User: What chemical problem does this site on the antitoxin SocA-like Panacea domain-containing protein pose for a nanobody?

Target: MPELQPAYPAEKVANRLLDLAARDGRLLTHMQLQKLVYFAHGLSLGLHGRRLIANNFHAWPHGPVAPQLYTRLEGYGAAPIDRPLPDPLPDVLLDEDAAEVIERTYAAYGHMDGWELRAISHLPGSPWATVDEQEKFGPIPDALTERYYREQLRVANTLPHMD

Starting nanobody: QVQLVESGGGLVQPGGSLRLSCAASRSISGLFRLGWYRQAPGKERESVASHVNGRPSLYADSVKGRFTISRDNAKNTVYLQMNSLKPEDTAVYYCTTSDLRRVEYSWGQGTQVTVSS

Expert: Its helices and loops mix greasy side chains with charged ones, so a binder must cover the former without stranding the latter. Every structure and binding outcome here is computed, not measured. Numbering is sequential along each chain, rather than by an antibody scheme.

User: If G54V and L100R were the only changes, would binding stay the same?

Expert: No, predicted binding falls sharply, with no reliable pose. G54 in CDR2 has no steady contact, while L100 in CDR3 rests on target L43 and L153. Arginine plausibly suits those leucines poorly, but valine could also contribute.

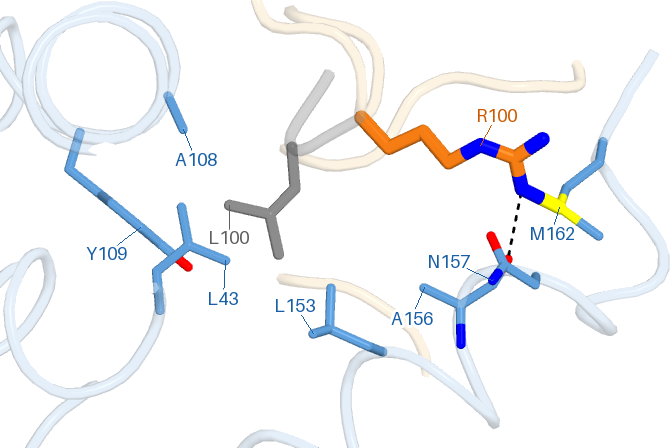
L100R near target L43 and L153, with the old side chain gray, the new orange and target residues blue. Each close-up shows one of several predicted models, with close polar atoms joined by dashes; the text goes by what most predictions agree on, which may be fewer bonds.

User: Predict the consequence of G30E with S50D.

Expert: Probably far weaker engagement in the model, without a dependable pose. G30 in CDR1 has no regular partner, but S50 in CDR2 hydrogen-bonds to target E116. Aspartate would put like charges together, a likely but unisolated cause.

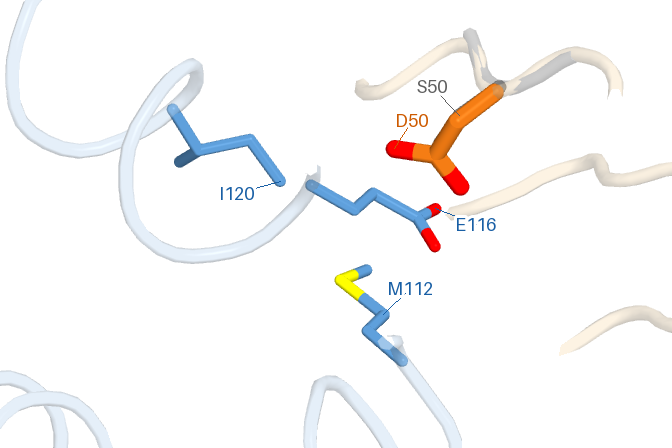
S50D, overlaid on the earlier pose, near target E116.

User: I can only afford mutants predicted to bind better. Does L58Y with R101L qualify?

Expert: It doesn't; modelled binding drops steeply and placement becomes uncertain. L58 in CDR2 nestles against target W115, A119 and I120, where tyrosine may be too bulky. R101 in CDR3 only grazes target R104 and N157, yet may matter too.

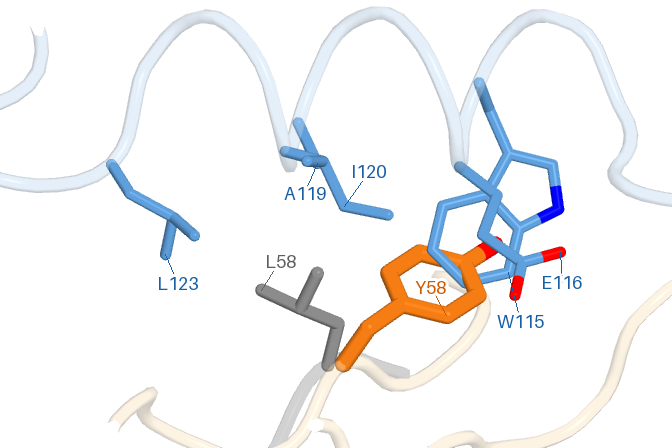
L58Y, overlaid on the earlier pose, near target W115, A119 and I120.

User: Could V103G boost affinity?

Expert: Yes, it is predicted to boost binding, and this mutant becomes the incumbent. The CDR3 valine leans on target E103 and R104; glycine merely brushes target R104 and A107. Binder P56 gains target P124, while binder Y105 loses packing on target A107. These contacts hardly explain the gain; perhaps glycine lets the loop settle.

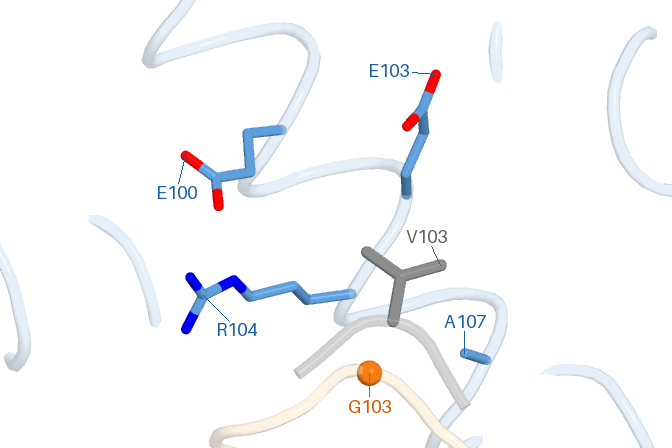
V103G near target E103, R104 and A107.

User: Does R101F damage the interface?

Expert: Yes, computed binding suffers badly, and no trustworthy pose emerges. In the incumbent, R101 hydrogen-bonds to target N157 and, through its backbone, to target R104. Phenylalanine has no polar tip, suggesting this position needs one, consistent with the earlier leucine mutant.

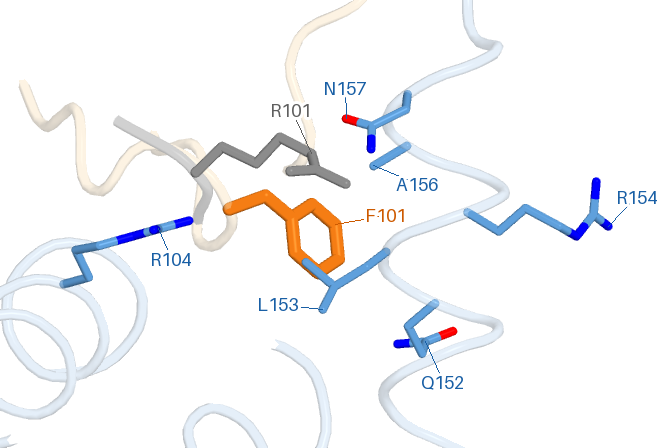
R101F near target R104 and N157.

User: With only F32Y, L34V and R55K added, would binding stay the same?

Expert: No, it is predicted to increase, and all three carry forward. In CDR1, F32 touches target Y109 and Q152; tyrosine keeps Y109 and adds a hydrogen bond to it. Neither residue at 34 makes steady contact. In CDR2, K55 retains packing on target L123 and Y148, trading arginine's hydrogen bonds to target Y148 and Q152 for one to the P124 backbone. No mutation can be credited alone.

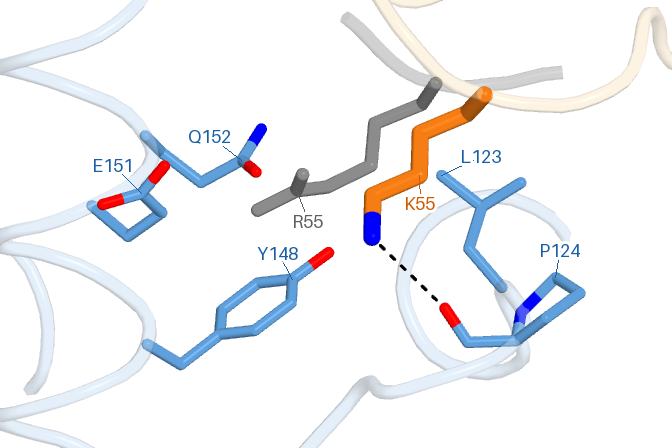
R55K near target L123, P124, Y148 and Q152.

User: What do you predict for S50H, V52E and Y59I, all in CDR2?

Expert: Much weaker engagement is expected, in a shifted pose. Histidine loses serine's hydrogen bond to target E116. E52 keeps valine's contacts with target I120 and L123, but brings charge to a greasy patch. I59 loses a faint touch on target W115. Binder Y32 also loses its bond to target Y109. The first two mutations seem the likelier causes.

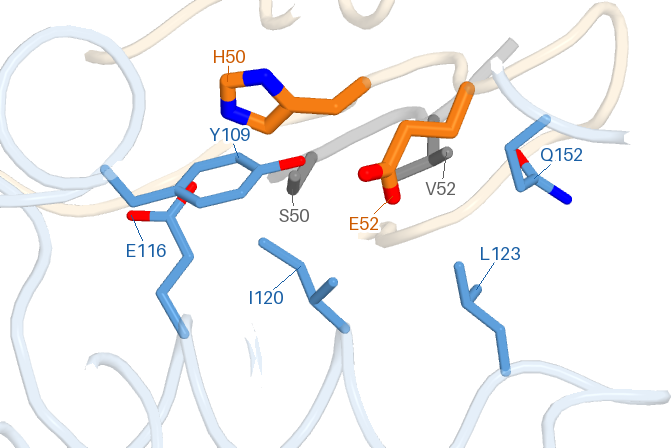
S50H and V52E near target E116, I120 and L123.

User: Does Y59R with Y105P earn a place in my budget?

Expert: It doesn't; expected binding plunges, with no settled pose. Y59 only skims target W115, but Y105 in CDR3 lies against target H111 and M112 and shares a backbone hydrogen bond with target A107. Proline lacks an amide hydrogen, which could break that pairing, though arginine may contribute.

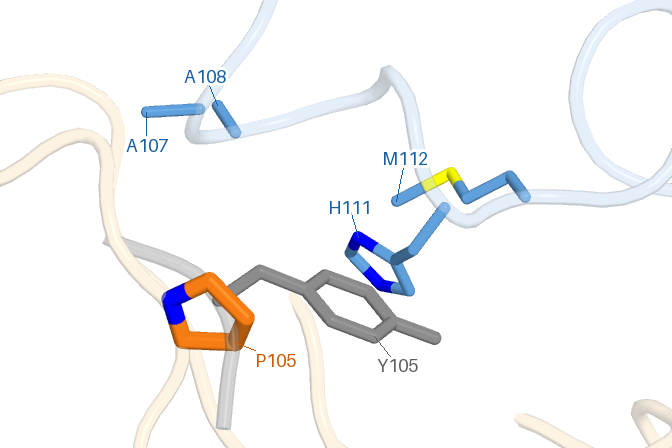
Y105P near target A107, H111 and M112.

User: Could S29F, K55S and Y105P together raise affinity?

Expert: No, they are predicted to reduce binding. In CDR1, F29 loses serine's glancing contact with target P160. S55 keeps only target L123. P105 touches target A107 and H111 without the backbone bond. A pose survives here, so proline alone may not explain the previous collapse.

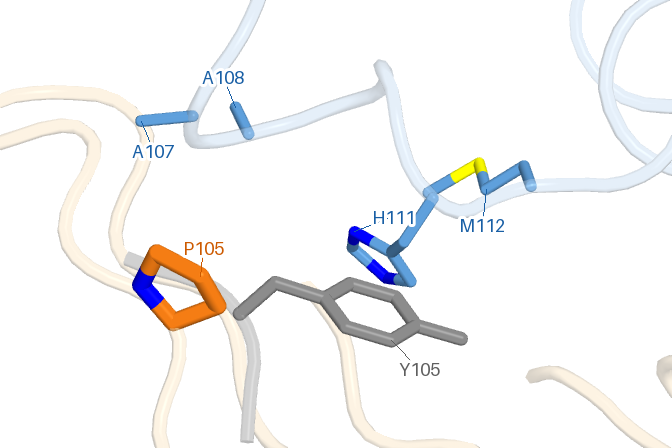
Y105P near target A107 and H111.

User: Would Y32R with L100R harm the interface?

Expert: Yes, modelled binding suffers severely, leaving no credible pose. Y32 and L100 both contact target Y109, and L100 also covers target L43 and L153. Two positive charges probably fit this largely nonpolar patch badly. Both L100R mutants fare poorly, though neither isolates it.

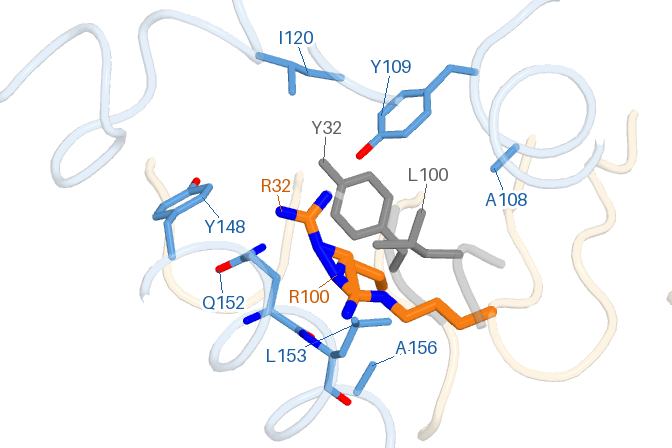
Y32R and L100R, overlaid on the earlier pose, near target Y109 and L153.

User: If G54R and K55S were the only differences from the incumbent, would binding hold level?

Expert: No, computed binding increases, giving a new incumbent. Unlike glycine, R54 reaches target V155, A156 and T158, though only lightly. S55 keeps target L123 but gives up Y148 and P124. The pose shifts: binder L31 hydrogen-bonds to target N157, binder N53 to the target Q152 backbone, and binder H51 meets target L159. These may outweigh lost framework contacts with target W115 and E116.

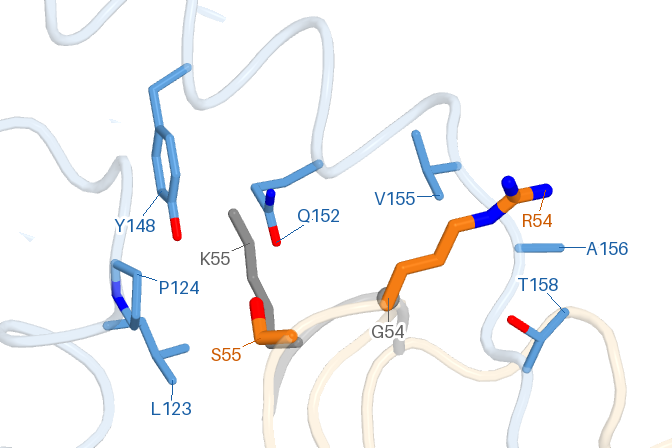
G54R and K55S near target L123, V155, A156 and T158.

User: Predict the effect of Y105K.

Expert: The prediction is weaker engagement. Lysine forms a salt bridge with target D24 and touches target A107 and H111, but tyrosine's backbone bond to A107 disappears, as do binder Y37's contacts with target D113. An exposed salt bridge apparently cannot repay those losses.

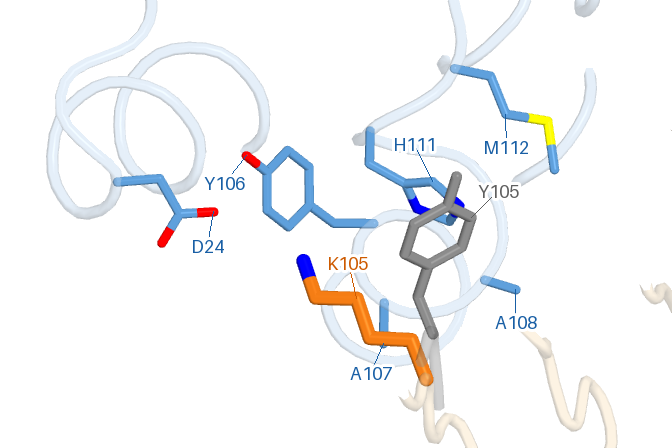
Y105K near target D24, A107 and H111.

User: Does S55V with E104L qualify for my budget?

Expert: It doesn't; predicted binding goes far down. Valine touches target L123 just as serine does, and CDR3 position 104 stays peripheral, brushing target A107. These local contacts don't explain the drop, although binder L31 loses target N157 and binder Y37 loses target D113.

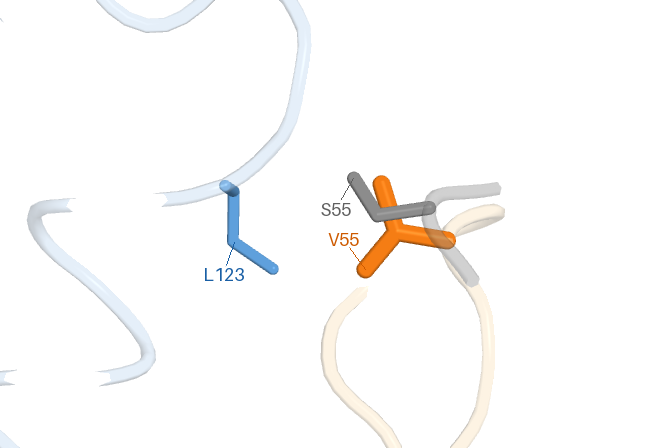
S55V near target L123.

User: Could H51F strengthen binding?

Expert: No, it is predicted to weaken binding. H51 in CDR2 hydrogen-bonds to the backbone of target T158 and rests against T158 and L159. Phenylalanine keeps no steady contact, and binder L31 loses target N157. Histidine's polar ring probably helps hold this target loop.

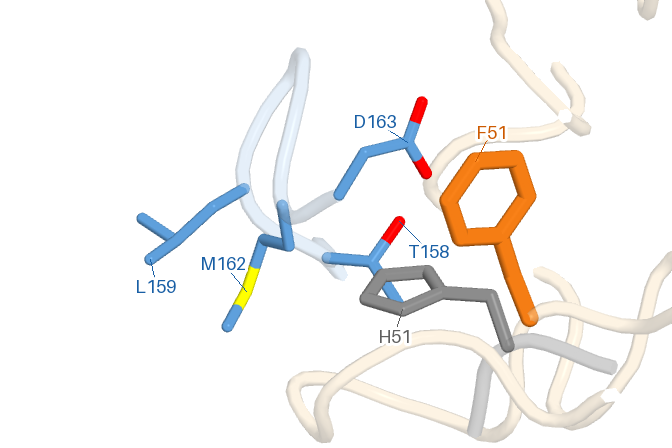
H51F near target T158 and L159.

User: Do S98D and R102T, both in CDR3, damage the interface?

Expert: Yes, binding is expected to suffer greatly, and the pose is unresolved. S98 hydrogen-bonds to the backbone of target A108, whereas R102 just grazes target R104. Aspartate cannot replace a hydroxyl as donor to a carbonyl, making it the likelier cause, though untested alone.

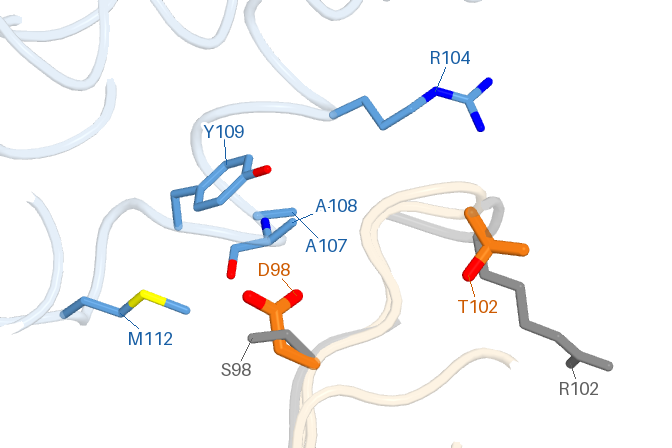
S98D and R102T, overlaid on the earlier pose, near target R104 and A108.

User: With just N53D and P56Y in CDR2, would binding remain the same?

Expert: No, it is expected to decrease. N53 hydrogen-bonds to target N157 and to both backbone and side chain of target Q152, and touches target V155. Aspartate retains only the Q152 side-chain bond. Y56 adds target L123 to proline's P124 contact. Losing the amide's network plausibly outweighs that addition.

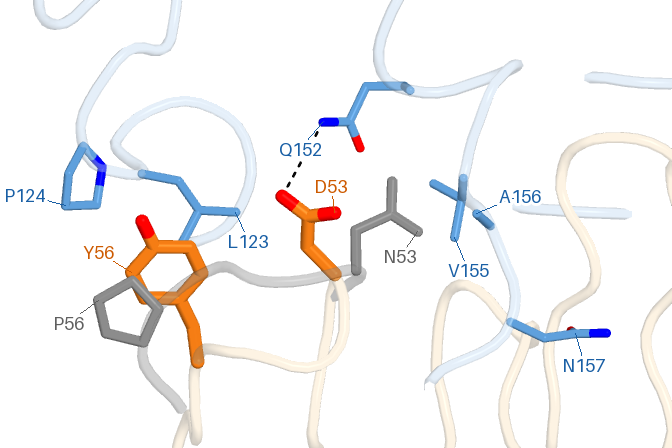
N53D and P56Y near target L123, P124, Q152 and N157.

User: Which design comes out best, and what does this target want?

Expert: The best carries F32Y, L34V, G54R, R55S and V103G. Its modelled interface is confident, and its predicted binding is far better than the start's.

Final nanobody: QVQLVESGGGLVQPGGSLRLSCAASRSISGLYRVGWYRQAPGKERESVASHVNRSPSLYADSVKGRFTISRDNAKNTVYLQMNSLKPEDTAVYYCTTSDLRRGEYSWGQGTQVTVSS

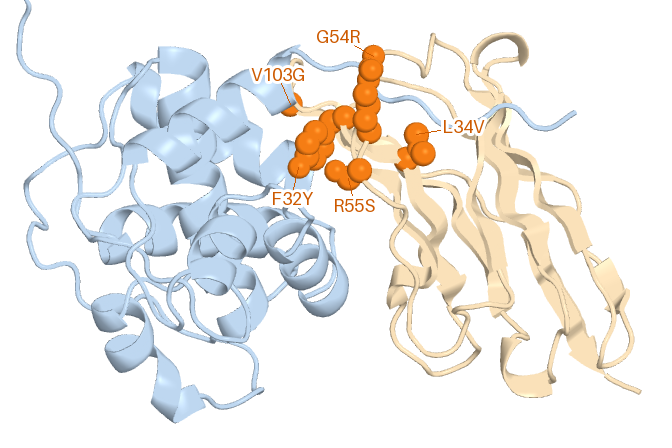
The final complex, with target pale blue, binder pale orange and side chains differing from the start as orange spheres.

The predictions favor nonpolar cover from binder L100 over target L43, Y109 and L153, with binder Y32 alongside, and from binder V52 and L58 over target I120 and L123. Target E116 takes a salt bridge from binder R33 and hydrogen bonds from binder Y37 and S50.

They also favor polar partners for the target's backbone: binder H51 for T158, N53 for Q152, S98 for A108, R101 for L153, and the main chain of Y105 for A107. Glycine suits binder position 103.

They disfavor phenylalanine at binder 51 or 101 and lysine at 105. More tentatively, since these mutations come in combinations, avoid charge at 32, 52 or 100, aspartate at 50, 53 or 98, and proline at 105.